# Substitutions in a minibinder against SnodProt1

The surface this binder covered on the fungal protein SnodProt1 was a mix of short helical stretches and loops. It offered a tryptophan, a proline and a few aliphatic side chains to pack against, along with threonines and a negatively charged aspartate. The binder was a helical miniprotein of 92 residues. All structures and binding outcomes here were computational estimates, and none was measured.

Target sequence: MQFSTIATFFGLAAAASAVTVSYDTGYDDGNRLMTAVTCSDGPNGLITRYGWTTQGQIPTFSNIGGMQGVGWNSPQCGTCWKLEYNGNSINVLAIDSASAGYNIAKAALDRLTNNQAEQLGRIEATASQVGLSDCGIN

Starting binder: DELREEFEEHMEFKRELLEGAGDELYDEIVDDLFSEDSGFAQYIRGILEERGYDSDELMELWDGIVELLRNRDIEAFNEEREEFFEEYIFNQ

This is the structural model for those sequences.
Amino acid sequence: MQFSTIATFFGLAAAASAVTVSYDTGYDDGNRLMTAVTCSDGPNGLITRYGWTTQGQIPTFSNIGGMQGVGWNSPQCGTCWKLEYNGNSINVLAIDSASAGYNIAKAALDRLTNNQAEQLGRIEATASQVGLSDCGIN
Amino acid sequence: DELREEFEEHMEFKRELLEGAGDELYDEIVDDLFSEDSGFAQYIRGILEERGYDSDELMELWDGIVELLRNRDIEAFNEEREEFFEEYIFNQ
């Protein structure tokens, strides 16, 4: 005799989706050309929209990186995301693709982790989209 | 039609970027904008895959077309890319 276990569906009211966040020192380079990232040209590209030719011209540099699901000319190019980890938060601009989660400047992950980016390598954080002004774009 | 017009705009903007960069950055910007690792090439690959083409084979053809641009054979590049777009991107 077998009976189904009651599948209790927990509706967590404030459940934030966890995403992975890693770092790539390429995003720490203010002189790196914006042609080298996915959100380069095209109508939704960041060179096109803002005239930024180097990463250092981005108002919120070095809080920048790649985000999963971003492709060339994606509507998600130039969207601003709040990342939260252990009571810390940063706002990063999506400028590039990533295979999973977020891949951000080492300096940005250091700010999120109290200078533990290299020790941790990769964390789980919560992410939510915020307004462009939170990334210094007005 | 709309896709064709979209691609014409993409190519015009890339031309402007390449011309504005000057000779010192030419090779780097060609690679950034057109090479197989570029976002644009990945976008093209995605279209080819969605349509059921052998994307690996066609992206090798694209790489050969981009080589014309690296060699500054602009007329040949424009001819070959237009034929590529007509056959594999616009013809559906």

Three binder helices met the target. Helix 1 lay against target D41, P43, I47, T48 and W72, helix 2 covered target L33, T35 and A36, and helix 3 brought two aromatic rings to target W72. Both chains had a leucine numbered 33, so watch which one is meant.

Each step made one substitution in the baseline, meaning the best design up to that point, and only improvements were carried forward.

## Step 1: F13H

Binder F13, in helix 1, rested against target D41 and T48. The predicted outcome of changing it to histidine was a loss of affinity, so F13 stayed.

The histidine only grazed target D41, I47 and T48, although binder I29 picked up a contact with target L33. The smaller, more polar ring probably covered this patch less well than phenylalanine.

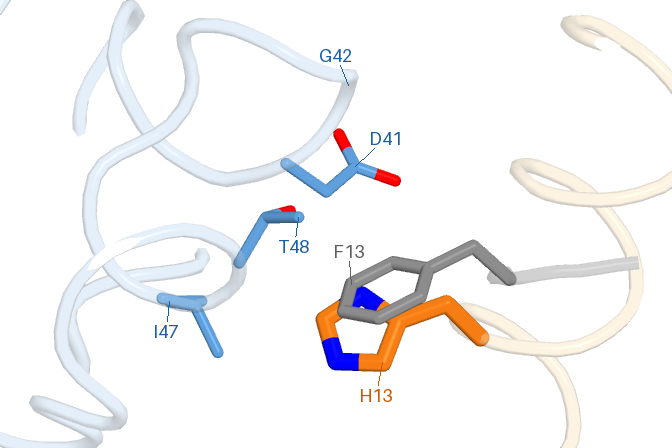
F13H, with the old side chain in gray, the new one in orange, and target D41, G42, I47 and T48 in blue. Only one of the repeated predictions is pictured each time, with dashes for its possible hydrogen bonds; a bond that most other predictions lack is treated as absent in the text.

## Step 2: D32N

Binder D32, in helix 2, hydrogen-bonded to target T35 and sat against T35 and A36. Introducing asparagine was a large improvement for predicted binding, and D32N entered the baseline.

N32 made the same contacts, and binder I29 gained packing against target L33. That packing had also appeared in step 1, so the contacts hardly explained the gain. Asparagine is nearly the shape of aspartate but uncharged, and it may have cost less to withdraw from water at the interface.

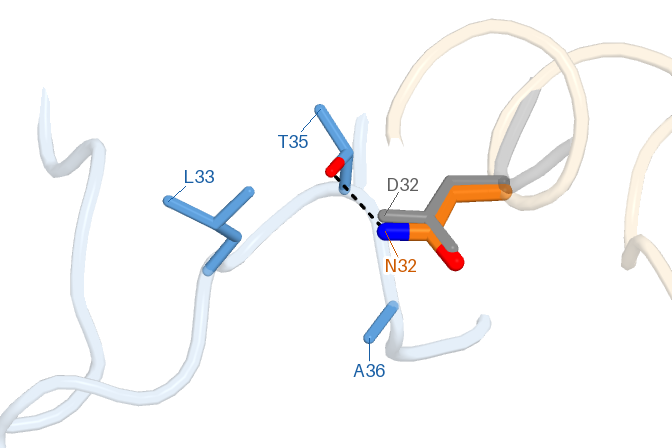
D32N beside target L33, T35 and A36.

## Step 3: I29W

Binder I29, in helix 2, now leaned on target L33. With tryptophan there, the design was predicted to bind far more weakly than the baseline, and I29 was kept.

The complex could not be modelled with confidence, which left no new contacts to interpret. The rigid indole may have been too bulky for the space between helix 2 and the target.

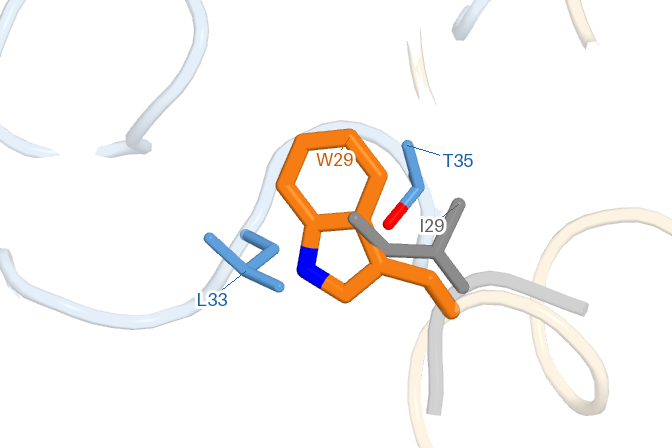
I29W with target L33 and T35.

## Step 4: L33M

The binder's own L33, also in helix 2, touched target T35. According to the model, methionine probably lowered affinity sharply, so the leucine remained.

Again no reliable binding arrangement emerged. Methionine is hydrophobic like leucine but longer and unbranched, which suggested that hydrophobicity alone was not enough here.

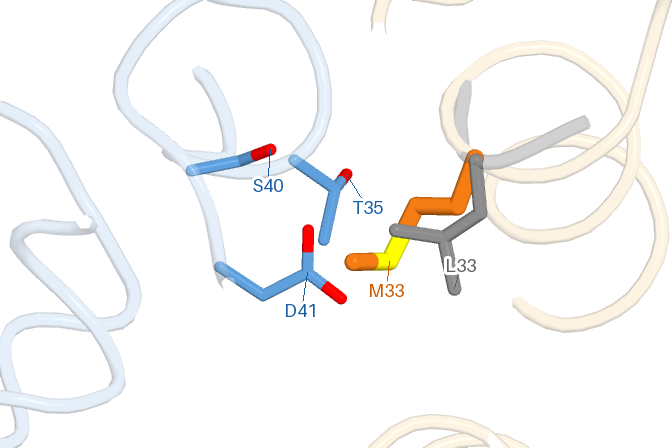
Binder L33M near target T35, S40 and D41.

## Step 5: H10T

Binder H10, in helix 1, lay against target P43 and W72. With threonine in its place, computed binding increased, and the baseline became H10T/D32N.

T10 gave up target P43, kept W72 and formed a hydrogen bond to D41. Binder E6 also reached the target, touching W72 and hydrogen-bonding to N73. A small side chain with a hydroxyl plausibly suited the nearby carboxylate while making room for the preceding helical turn to approach.

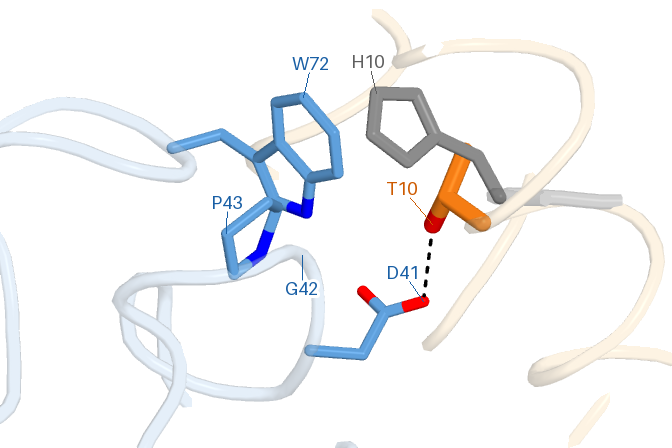
H10T among target D41, G42, P43 and W72.

## Step 6: K14E

Binder K14, in helix 1, packed against target D41 and formed a salt bridge with it. For glutamate, the prediction was a loss of affinity, and the baseline kept its lysine.

E14 still touched target D41, placing two negative charges close together. The hydrogen bond from binder T10 disappeared, as did the contact between binder L17 and target I47. Binder E6 shifted its packing from target W72 to P43, and binder I29 reached target T35. Replacing attraction with repulsion was the likeliest cause of the loss.

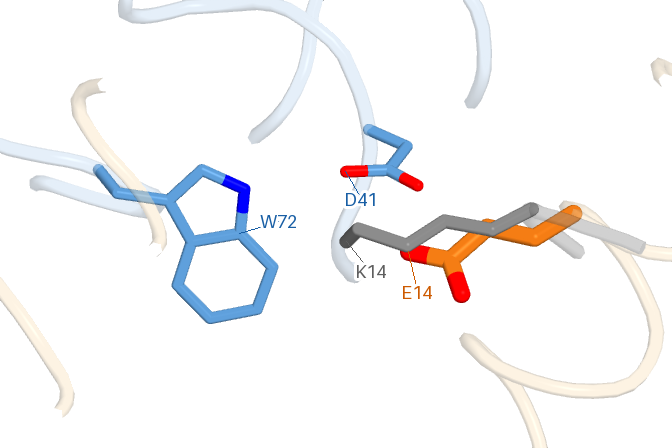
K14E alongside target D41 and W72.

## Step 7: L33T

Binder L33, resting on target T35, was changed to threonine. In this binder, the substitution was a major setback for predicted binding and was dropped.

T33 still met target T35, but binder T10 lost its hydrogen bond, and binder L17 and I29 came away from target I47 and L33, respectively. Threonine is short, branches next to the backbone and favors helices less than leucine does, so it may have disturbed how helix 2 sat.

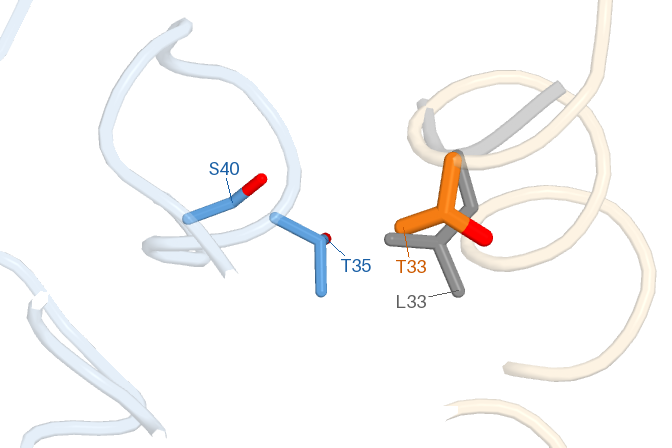
Binder L33T next to target T35 and S40.

## Step 8: K14R

Arginine replaced binder K14, the salt-bridge partner of target D41. The resulting binder was comparable to the baseline in predicted affinity, so K14 stayed.

R14 preserved both the packing and the salt bridge, and binder E6 added a contact with target P43. The binder lost the T10 hydrogen bond and the L17 and I29 contacts, just as in step 7, so those losses were not necessarily costly. What seemed to count at position 14 was the positive charge.

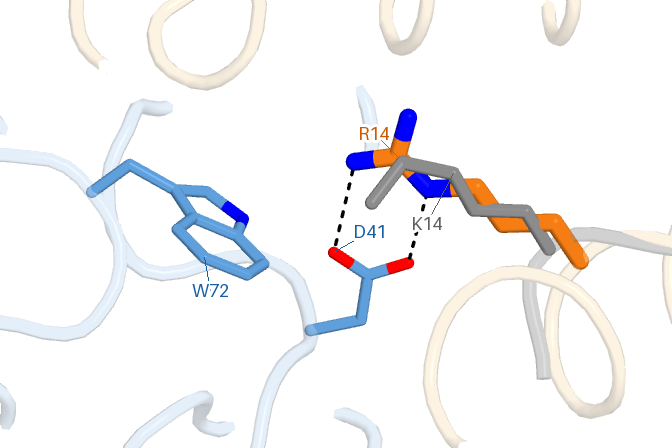
K14R with target D41 and W72.

## Step 9: F40M

Binder F40, in helix 3, packed against target W72. The model indicated that methionine probably reduced affinity by a wide margin, and F40 was retained.

M40 still reached target W72, while binder I29 lost touch with target L33. A flexible chain was probably a poor substitute for a flat, rigid ring against the indole, even though the contact survived.

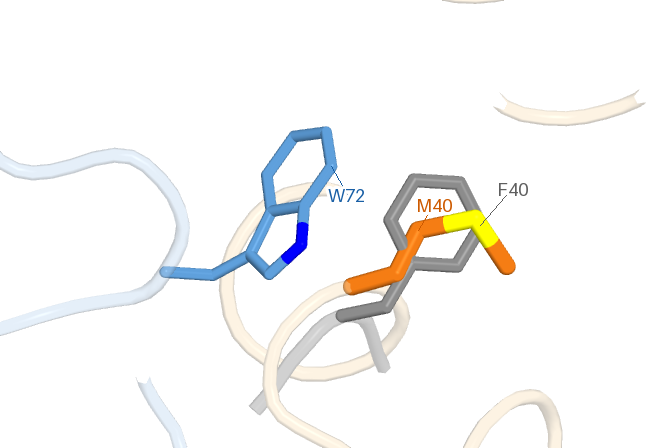
F40M beside target W72.

## Step 10: E6L

Binder E6, in helix 1, touched target W72 and hydrogen-bonded to N73. Leucine brought an increase in computed binding, making E6L/H10T/D32N the baseline.

L6 gave up the hydrogen bond and settled against both target P43 and W72. Their rings present largely nonpolar surfaces, and covering them with leucine was probably worth more than a hydrogen bond made in competition with water.

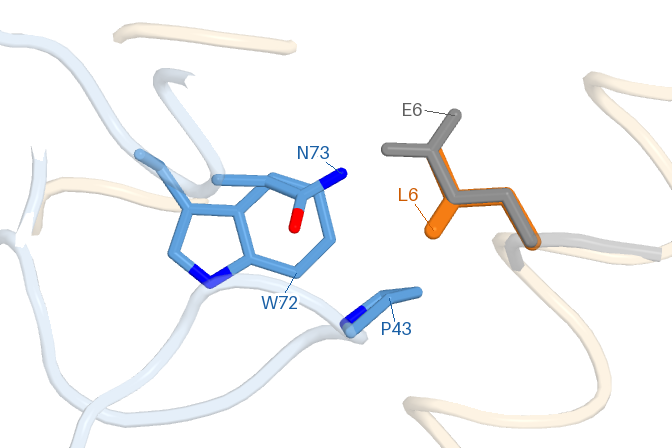
E6L with target P43, W72 and N73.

## Step 11: G39A

Binder G39, in helix 3, made only glancing contact with target T38 and W72. The predicted outcome for alanine was essentially no change in affinity, and the glycine stayed.

The added methyl group packed against both target residues. There was apparently room for it, but the extra contact brought no clear benefit.

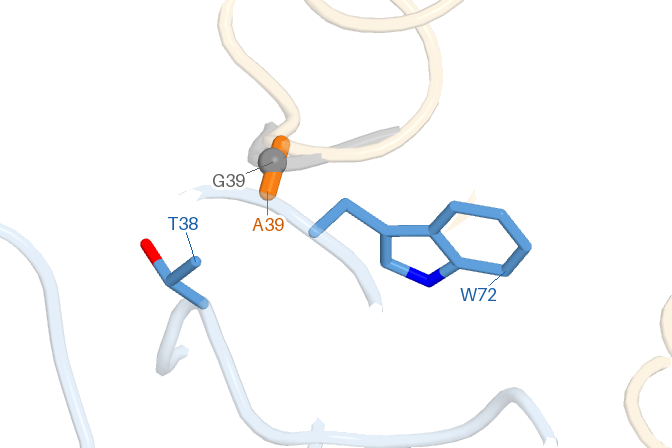
G39A near target T38 and W72.

## Step 12: E28R

Binder E28, in helix 2, lay against target L33. Putting arginine here was neutral for modelled binding, so the substitution was not carried forward.

R28 only brushed target L33. Since reversing the charge and loosening the contact made little difference, this position probably contributed little to the interface.

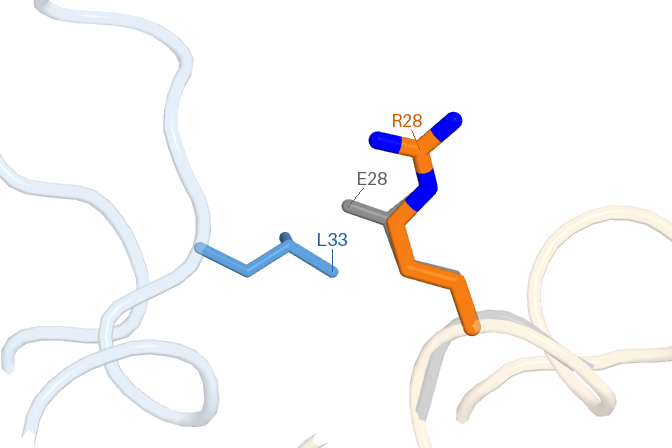
E28R next to target L33.

## Step 13: K14Y

Binder K14, still paired with target D41, was changed to tyrosine. This design was predicted to be a weaker binder than the baseline and was set aside.

Y14 found no consistent contact with the target, and binder T10 lost its hydrogen bond. Taken with glutamate and arginine, the result suggested that position 14 needed a positive partner for target D41, a role an uncharged ring could not fill.

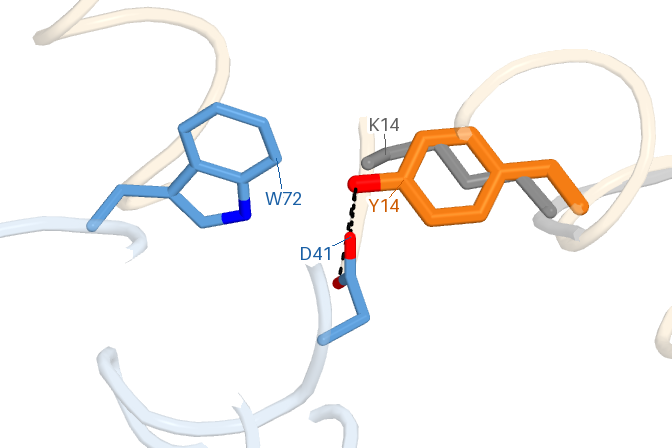
K14Y shown with target D41 and W72.

## Step 14: F40V

Valine replaced binder F40, whose ring lay against target W72. By the model's estimate, this probably lowered affinity, and the baseline was unchanged.

V40 still touched target W72, and no other contacts changed. Both nonaromatic replacements had now fallen short, pointing to a preference for a ring. The contacts did not clearly explain why valine cost less than methionine, and the two were tried on different baselines.

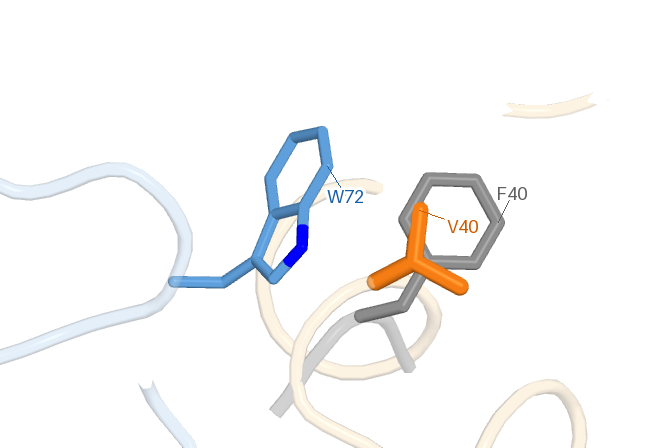
F40V alongside target W72.

## Step 15: L33Q

Binder L33, in contact with target T35, was changed to glutamine. Computed binding showed no real change, so the leucine stayed.

Q33 packed against target T35 and hydrogen-bonded to its backbone and to target S40. Binder I29 moved from target L33 to T35, while the binder's T10 hydrogen bond and L17 contact were lost. The new hydrogen bonds may have compensated for giving up leucine's fit. Methionine lacks the amide to make them and threonine probably lacked the reach, though both were tried on earlier baselines.

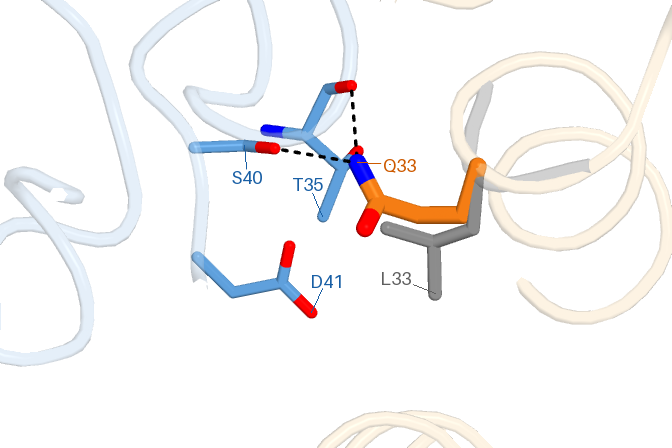
Binder L33Q with target T35, S40 and D41.

## Step 16: I29M

Binder I29 sat against target L33 in the baseline. For methionine, the prediction was about the same affinity, and I29 was kept.

M29 packed against target T35 instead. A flexible chain of similar size could apparently trade one contact for another, which the much larger tryptophan may have been unable to do.

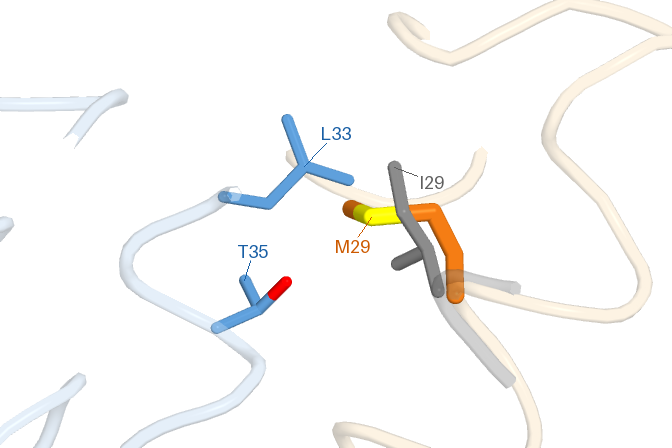
I29M beside target L33 and T35.

## Step 17: G39W

Binder G39, which scarcely reached target T38 and W72, was changed to tryptophan. The substitution was a large setback for predicted binding and was discarded.

W39 contacted target T38, W72 and S97, but binder T10 lost its hydrogen bond and binder I29 left target L33. Since alanine had been tolerated, bulk was the likely problem: the indole may have pushed the binder out of its preferred position.

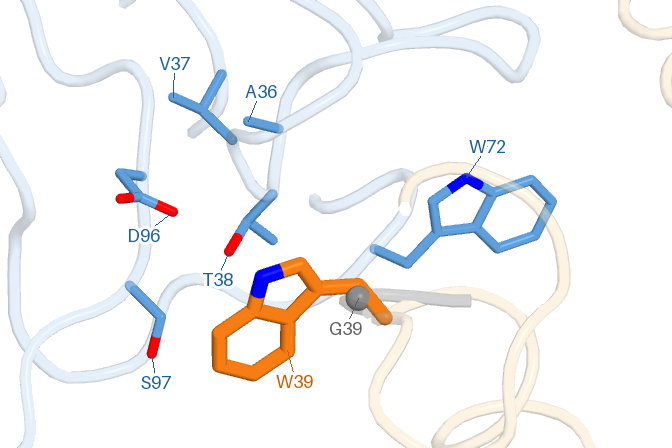
G39W among target A36, V37, T38, W72, D96 and S97.

## The resulting design

The best design was E6L/H10T/D32N. It was predicted to bind far better than the starting binder, and its interface was modelled with confidence.

Final binder: DELRELFEETMEFKRELLEGAGDELYDEIVDNLFSEDSGFAQYIRGILEERGYDSDELMELWDGIVELLRNRDIEAFNEEREEFFEEYIFNQ

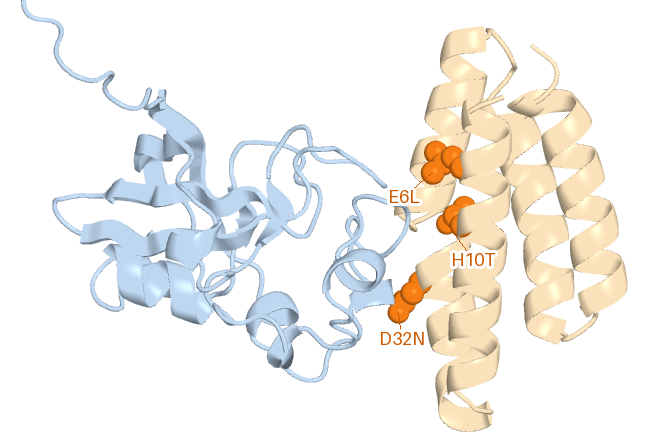
The whole final complex, with the target in pale blue, the binder in pale orange and the E6L/H10T/D32N side chains as orange spheres.

## What this target wants from a binder

Around target W72 and P43, the predictions favored nonpolar cover, with leucine at binder position 6 and phenylalanine at 40. Near target D41, they favored a small hydroxyl-bearing threonine at binder position 10 and a positive lysine or arginine at 14. Phenylalanine at 13 extended the packing to target I47 and T48. Binder L17 and Y43 also contacted the target but were never varied.

Against target T35 and A36, neutral asparagine in place of aspartate at binder position 32 gave the largest predicted gain. Binder position 33 accepted leucine or glutamine, 29 accepted isoleucine or methionine, and 28 tolerated either charge. Position 39 did best when small, as glycine or alanine.

On the binder, the predictions argued against tryptophan at 29 or 39, methionine or threonine at 33, histidine at 13, and losing either the positive charge at 14 or the aromatic ring at 40. Overall, they favored side chains whose size and polarity matched the local surface, and extra contacts alone were no assurance of a gain.